Designing a minibinder against a Companilactobacillus TetR-type regulator

The target is the transcriptional regulator TetR C-terminal Firmicutes type domain-containing protein from Companilactobacillus.

Target sequence: MESNVFEQMQDIFAKKFLVSLQQSKYQKLSDSYQELNANLFAASAMQVLKWWLETSPNSTSNEIAHIITTCIKSGTYNILRNID

Starting binder, the first reference: MLTKKERIELAKRFREIAKDQLKEFYEELKEMAKEEGRDEDYIELIELGDELSQEFIDFMADRAEELIENS

Predicted structure:
């Protein structure tokens, strides 16, 4: 479980998200804004999961899923609002 | 103290719960967008978010199970 492997995976996911956005007619969102949001989201989600796995806290799978999906839902709302 | 098998089960349940919640969320978003009269490109953007979020959850859960197996 090496930290640079985590960082490489985060980078891969962030880049895939940006490429997909650029293939839509809504690609006018700032590239810098899109890149920052994707990187922050990927980093945050992986850190929560890593914390859960390493500490084995009393949190249930439902609680962890809620945290992660809430981040994804918030990011989706932000993207859609910036289109309008 | 949780065993390796119990931790793998937690990761599997995380995957199923998160994917279900996101599927429901994106379906609701699409229904709202259709009711608002949004064009097909707007609907396709929502569908892209759904697909990417599903891939992201699968990646997280796959990696988690792999890390637990190798611990």
């Amino acid at each position: 479980m090496e930290s640079n492997v985590f960082e490489q995976m985060q980078d891969i996911f962030a880049k895939k998200f940006l490429v997909s956005l650029q293939q839509s007619k809504y690609q006018k969102l700032s590239d810098s804004y899109q890149e920052l949001n994707a990187n922050l989201f990927a980093a945050s989600a992986m850190q929560v999961l890593k914390w859960w796995l390493e500490t084995s806290p009393n949190s249930t799978s439902n609680e962890i899923a809620h945290i992660i999906t809430t981040c994804i839902k918030s990011g989706t709302y932000n993207i859609l609002r910036n289109i309008d | 103290m949780l065993t390796k098998k119990e931790r793998i089960e937690l990761a599997k349940r995380f995957r199923e719960i998160a994917k279900d919640q996101l599927k429901e969320f994106y379906e609701e978003l699409k229904e709202m967008a259709k009711e608002e009269g949004r064009d097909e490109d707007y609907i396709e953007l929502i569908e892209l978010g759904d697909e990417l979020s599903q891939e992201f959850i699968d990646f997280m859960a796959d990696r988690a199970e792999e890390l637990i197996e190798n611990s």

All structures and outcomes here are computed predictions, untested by experiment.

1. The binder takes L45->F, S53->F and R63->M, where the original residues touch target I83, I72 and M9, respectively. Is predicted binding stronger or weaker? Result: Stronger, and this variant becomes the reference. F45 reaches target L21, Y26, I79, L80 and I83, F53 meets target F17, F41 and I72, and M63 stays against target M9. Covering more nonpolar surface probably helps, though no single substitution can be credited.

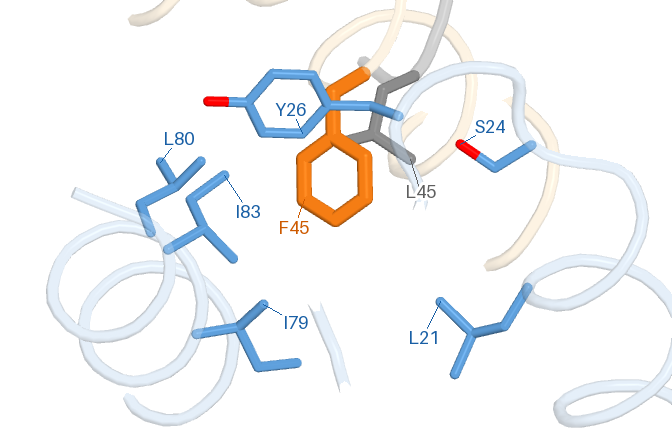
L45->F beside target L21, Y26, I79, L80 and I83, with the old side chain gray, the new one orange and target residues blue. The close-ups each come from a single predicted structure, whose polar contacts are dashed; the text goes by what most predictions agree on, which may be fewer bonds.

2. Binder F14 rests on target I64, A65 and I68, and binder L52 on target F17 and S20. What do F14->Q and L52->V do to binding? Result: They are predicted to impair it greatly, so the reference stays. No reliable complex emerges. A polar amide at 14 and a shorter chain at 52 may both cover hydrophobic surface poorly.

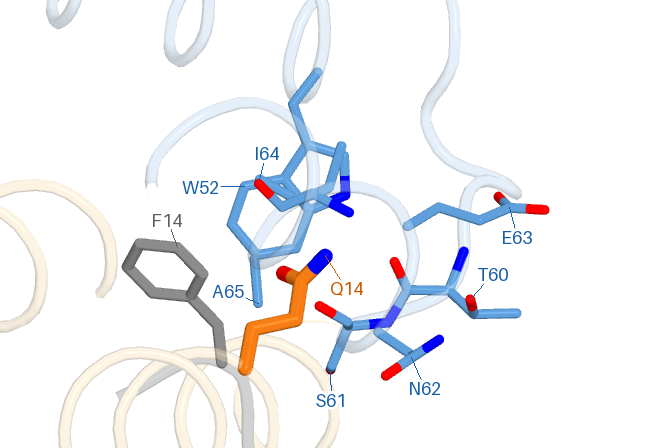
F14->Q, overlaid on the reference pose, near target W52, I64 and A65.

3. Binder L2 grazes target P57 and N58, while binder A64 just reaches target L49, W52 and L53. Is the variant with L2->H and A64->L predicted to bind better? Result: No, it is predicted comparable and is not kept. H2 hydrogen-bonds to the backbone of target P57, and L64 settles against target L49, W52 and L53. The added contacts bring no evident gain.

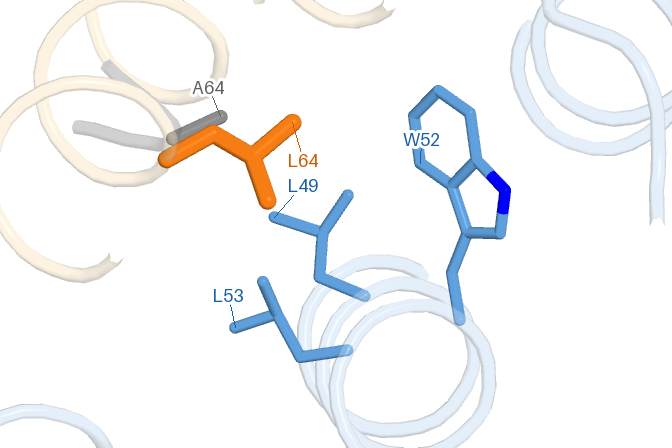
A64->L beside target L49, W52 and L53.

4. The substitutions L22->H and D41->W replace residues lying against target I72 and Y26, respectively. Is modelled binding stronger or weaker? Result: Much weaker, and the reference stands. The binder cannot be placed with confidence. Histidine may be too polar for the isoleucine it faces, or tryptophan too bulky for its site.

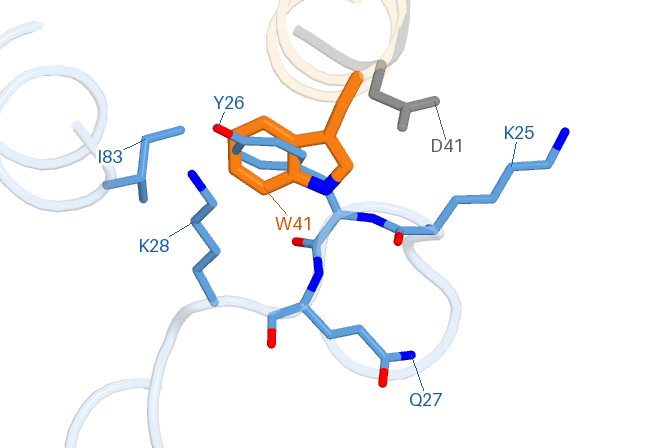
D41->W, overlaid on the reference pose, near target K25, Y26 and I83.

5. Binder F25 lies across target K73, T76 and Y77, and binder F45 among target L21, Y26, I79, L80 and I83. How do F25->A and F45->W affect binding? Result: They sharply impair predicted binding and are dropped. The bound arrangement is uncertain, but alanine presumably gives up the ring's packing, while tryptophan may overfill its space.

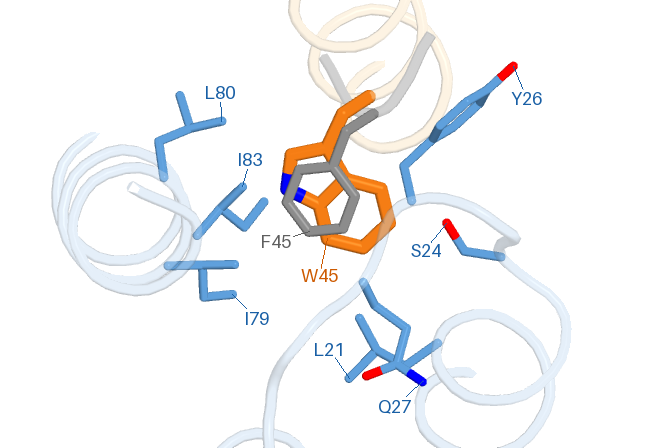
F45->W among target L21, Y26, I79, L80 and I83.

6. Binder R7 hydrogen-bonds to the backbone of target L53, and binder F14 contacts target I64, A65 and I68. Do R7->V and F14->Y make a better predicted binder? Result: No, a far worse one, which is set aside. No dependable pose is found. Valine cannot make the side-chain hydrogen bond, and tyrosine's hydroxyl may be costly to bury.

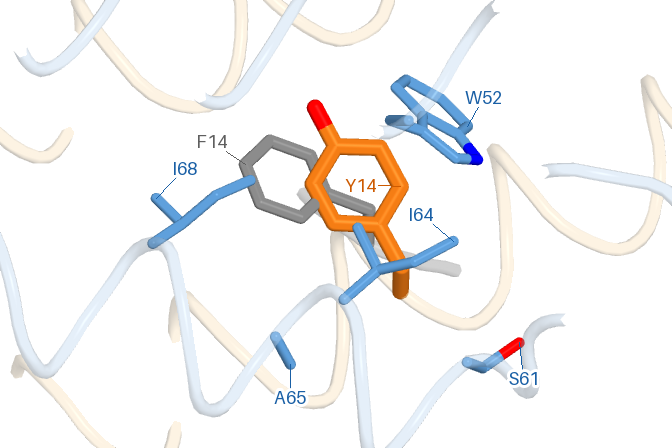
F14->Y near target W52, I64, A65 and I68.

7. F25->D replaces the binder's ring on target K73, T76 and Y77, and M63->N replaces its methionine on target M9. Is binding expected to be stronger or weaker? Result: Far weaker, so neither is kept. There is no trustworthy complex to inspect. Both short polar groups probably sacrifice packing, even though aspartate could in principle pair with the target's lysine.

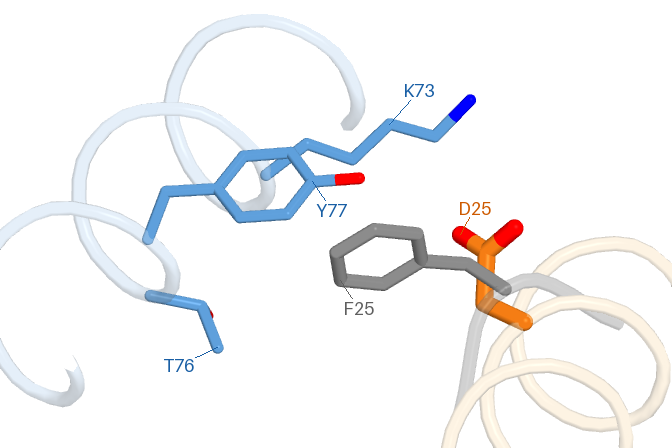
F25->D, overlaid on the reference pose, beside target K73, T76 and Y77.

8. Binder I17 touches target S61, N62 and A65, and binder F59 leans on target F13. What do I17->M and F59->G do to binding? Result: They impair it in the prediction, and the reference holds. M17 keeps target S61 and N62 but loses A65, while G59 only brushes target M9 and F13. Glycine removes aromatic packing and may also loosen the binder's second helix.

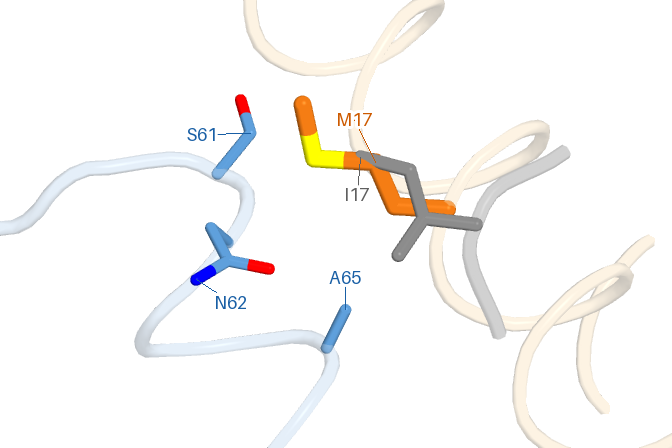
I17->M beside target S61, N62 and A65.

9. Binder F25 covers target K73, T76 and Y77, binder F45 occupies the patch around target L21 and I79, and binder I57 skims target I72. Is the variant with F25->D, F45->Y and I57->F predicted to be better? Result: No, far worse, and it is discarded. Its placement is unresolved. Burying a charge at 25 or a hydroxyl at 45 could be responsible, as could crowding at 57.

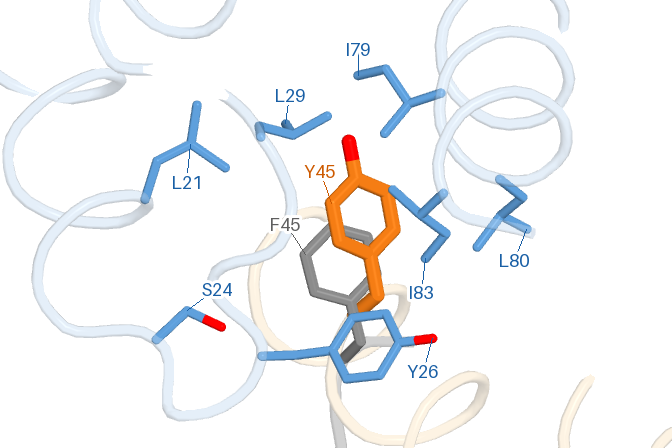
F45->Y, overlaid on the reference pose, among target L21, Y26, I79 and I83.

10. Binder L22 meets target I72, and binder M63 meets target M9. With L22->R and M63->I, is computed binding stronger or weaker? Result: Much weaker, leaving the reference in place. No convincing pose appears. Arginine likely suits the nonpolar contact poorly, and branched isoleucine may lack methionine's reach.

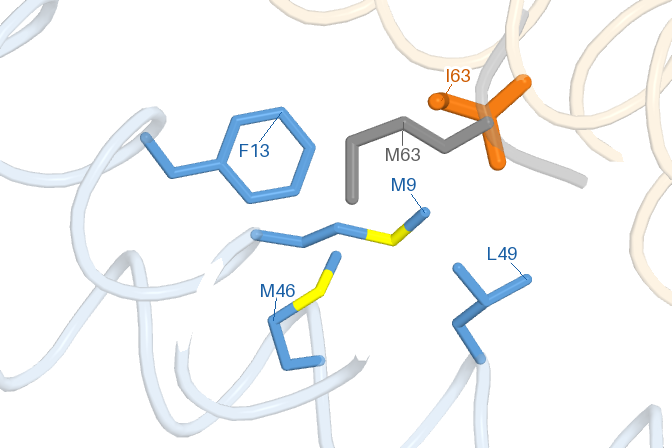
M63->I, overlaid on the reference pose, near target M9, F13, M46 and L49.

11. Binder A18 faces target A65, binder L52 touches target F17 and S20, and binder L67 touches target F6 and L53. How do A18->V, L52->A and L67->I affect binding? Result: They greatly impair modelled binding and are not retained. V18 and I67 keep the same partners, but A52 loses target F17 and scarcely reaches S20. That loss is a plausible cause, though the two new beta-branched residues may also strain their helices.

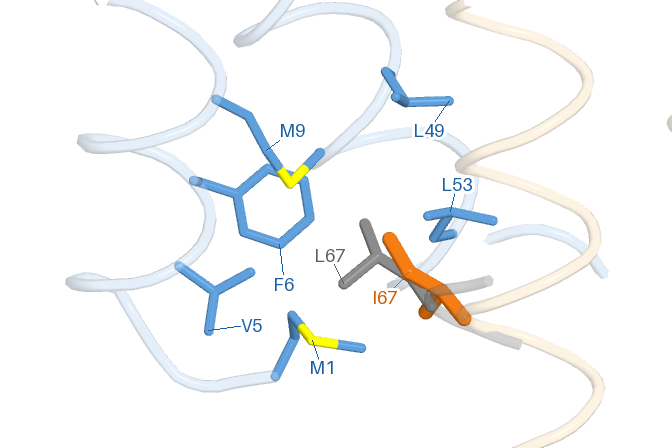
L67->I near target V5, F6, L49 and L53.

12. Binder R13 grazes target S61, binder F14 sits on target I64, A65 and I68, and binder L29 on target L80. Are R13->L, F14->M and L29->M predicted to improve the binder? Result: No, it is predicted far worse, and the reference stays. Without a reliable structure the cause is unclear, but flexible methionine may be a poor stand-in for the ring at 14.

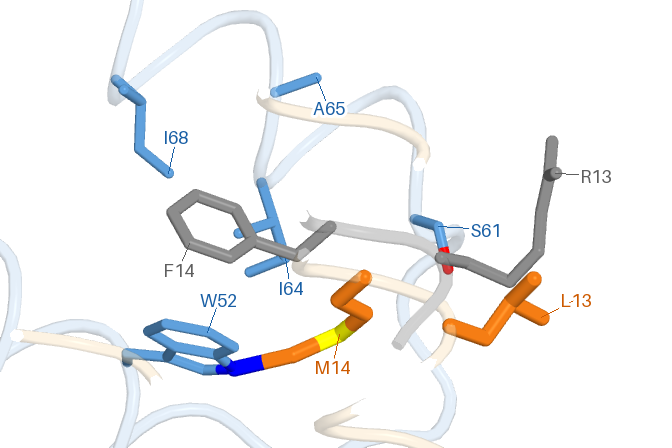
F14->M and R13->L near target W52, S61, I64, A65 and I68.

13. A18->S alters the binder's contact with target A65, and L48->Y its contact with target S20 and S24. Is predicted binding stronger or weaker? Result: Far weaker, so both are dropped. The complex is too uncertain to assign contacts. Serine may bury an unpaired hydroxyl, and tyrosine may not fit so close to the target's helix.

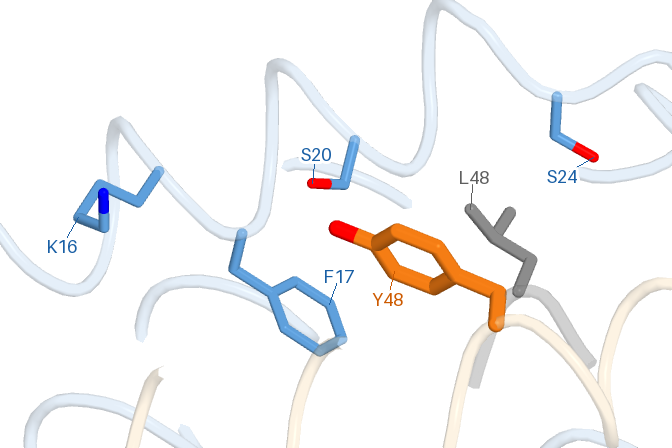
L48->Y, overlaid on the reference pose, near target F17, S20 and S24.

14. The backbone of binder L10 hydrogen-bonds to target S61, and binder L67 rests on target F6 and L53. What do L10->N and L67->M do to binding? Result: They enhance predicted binding, and this variant becomes the reference. Both positions keep their contacts. Elsewhere, binder F14, I57 and M63 gain packing against target W52, I72 and F6, respectively, so the benefit may come from a subtle resettling of the interface.

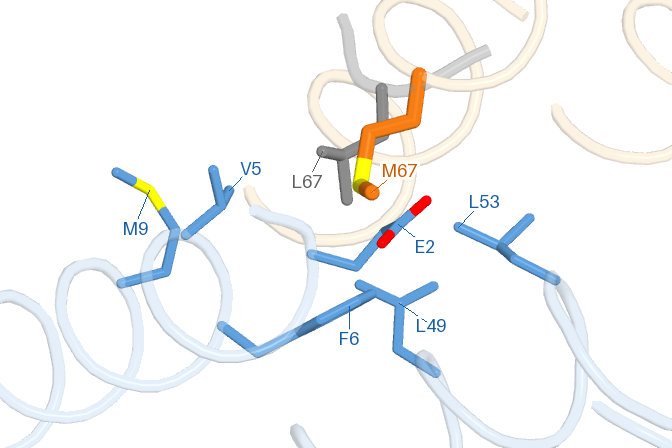
L67->M near target V5, F6, M9 and L53.

15. Binder N10 bonds through its backbone to target S61, and binder L29 touches target L80. Is the variant with N10->F and L29->Y the better predicted binder? Result: No, it is far worse and is not kept. F10 retains the bond and spreads over target W52, S59, T60, S61 and I64, while Y29 adds target T76 and Y77. However, binder F14 loses target W52, and binder M63 loses target F6. The new rings may displace more useful packing.

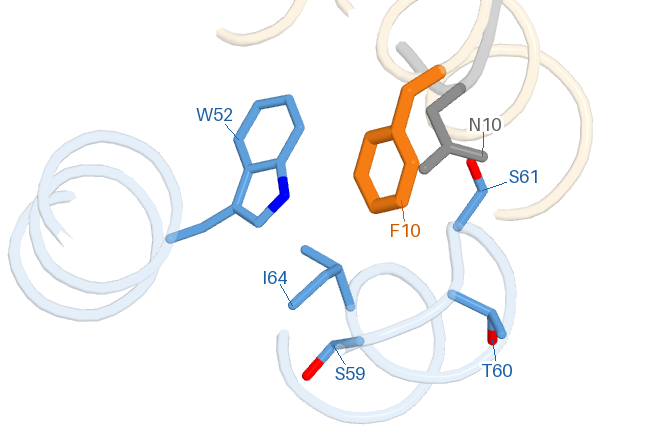
N10->F beside target W52, S59, T60, S61 and I64.

16. Binder R7 bonds to the backbone of target L53, and binder F14 now contacts target W52, I64, A65 and I68. With R7->Q and F14->L, is expected binding stronger or weaker? Result: Much weaker, and the reference stands. Q7 loses the bond and merely brushes target P57, L14 loses target W52, and the salt bridge from binder E55 to target K16 disappears. Any of these losses could contribute.

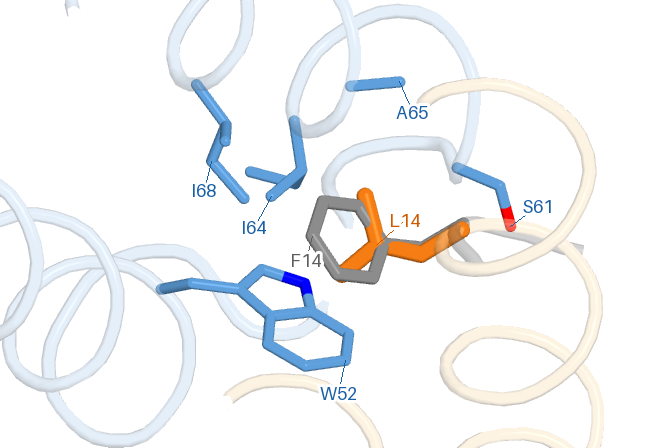
F14->L near target W52, I64, A65 and I68.

17. F14->L and F25->L replace two binder rings, the first on target W52, I64, A65 and I68, the second on target K73, T76 and Y77. How does binding respond? Result: It is predicted to suffer greatly, so neither is carried forward. L14 keeps its partners this time, but L25 holds only target K73. Leucine probably cannot span the surface that phenylalanine covers at 25, and may also fit less snugly at 14.

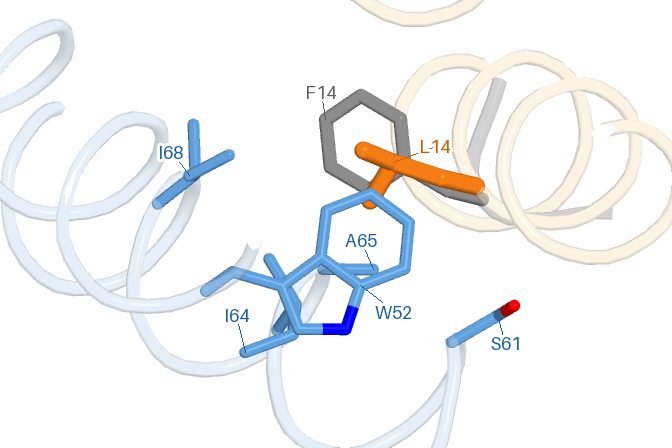
F14->L beside target W52, S61, I64, A65 and I68.

18. Binder Y26 touches and hydrogen-bonds to target T76, and binder I57 lies against target I72. Are Y26->W and I57->F predicted to give a better binder? Result: No, a worse one, and the reference remains. W26 still touches target T76 but lacks the hydrogen bond, while F57 contacts target I68 and I72. The lost bond or the extra bulk may outweigh the added packing.

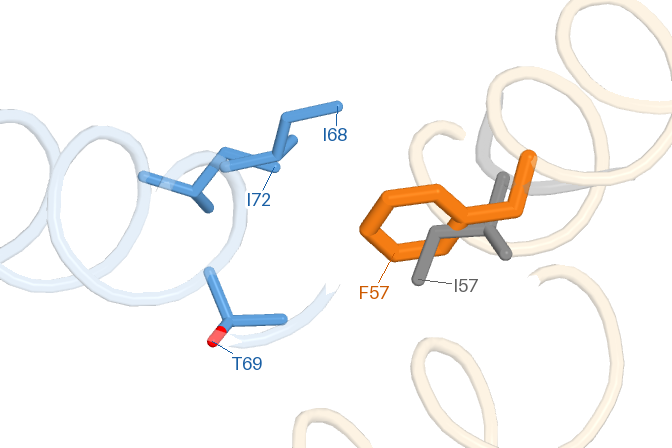
I57->F beside target I68, T69 and I72.

19. Binder M1 lightly touches target N58, and binder F56 sits among target F13, F41, A45 and M46. With M1->S and F56->L, is predicted binding stronger or weaker? Result: Much stronger, and this variant becomes the reference. S1 remains peripheral, and L56 keeps only target F13 and A45. Binder L22 gains target T69, binder L48 gains target L21, and binder I57 shifts from target I72 to I68. The smaller leucine may let the helices seat better, although its effect is not isolated.

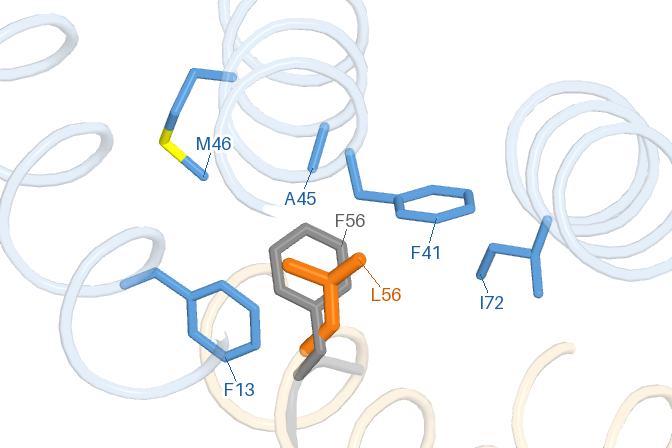
F56->L among target F13, F41, A45, M46 and I72.

Variant 19 is the best overall and is predicted to bind far better than the start, with a confidently modelled interface. It carries M1->S, L10->N, L45->F, S53->F, F56->L, R63->M and L67->M.

Final sequence: SLTKKERIENAKRFREIAKDQLKEFYEELKEMAKEEGRDEDYIEFIELGDELFQELIDFMADMAEEMIENS

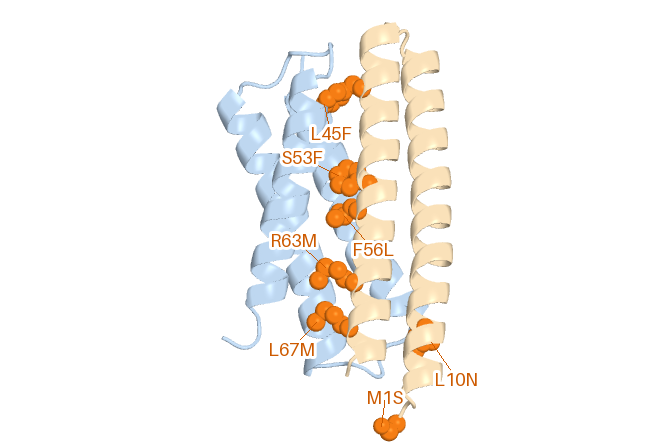
The final complex, with the target pale blue, the binder pale orange and side chains that differ from the start as orange spheres.

The predictions favor two helices presenting a long, closely fitted hydrophobic face. On the binder's first helix, they favor phenylalanine at 14 against target W52, I64, A65 and I68, and at 25 against target K73, T76 and Y77. A small alanine at 18 and leucines at 22 and 29 fill out this face, while binder R7, Q21 and Y26 supply hydrogen bonds to target L53, T69 and T76, respectively.

On the second helix, they favor phenylalanine at 45 for the patch around target L21 and I79, and at 53 for target F17, F41 and I72. Leucine suits binder positions 48, 52 and 56, binder F59 covers target F13, and flexible methionines at 63 and 67 suit the surface around target F6.

The predictions disfavor variants that put polar or charged groups at binder positions 14, 22 or 25, trim the side chains at 25, 52 or 59, or add bulkier rings at 10, 29, 48 or 57 or beyond phenylalanine at 45. Because the substitutions always come in groups, each of these preferences is an inference. Overall, fit appears to matter more to predicted binding than side-chain size or additional contacts.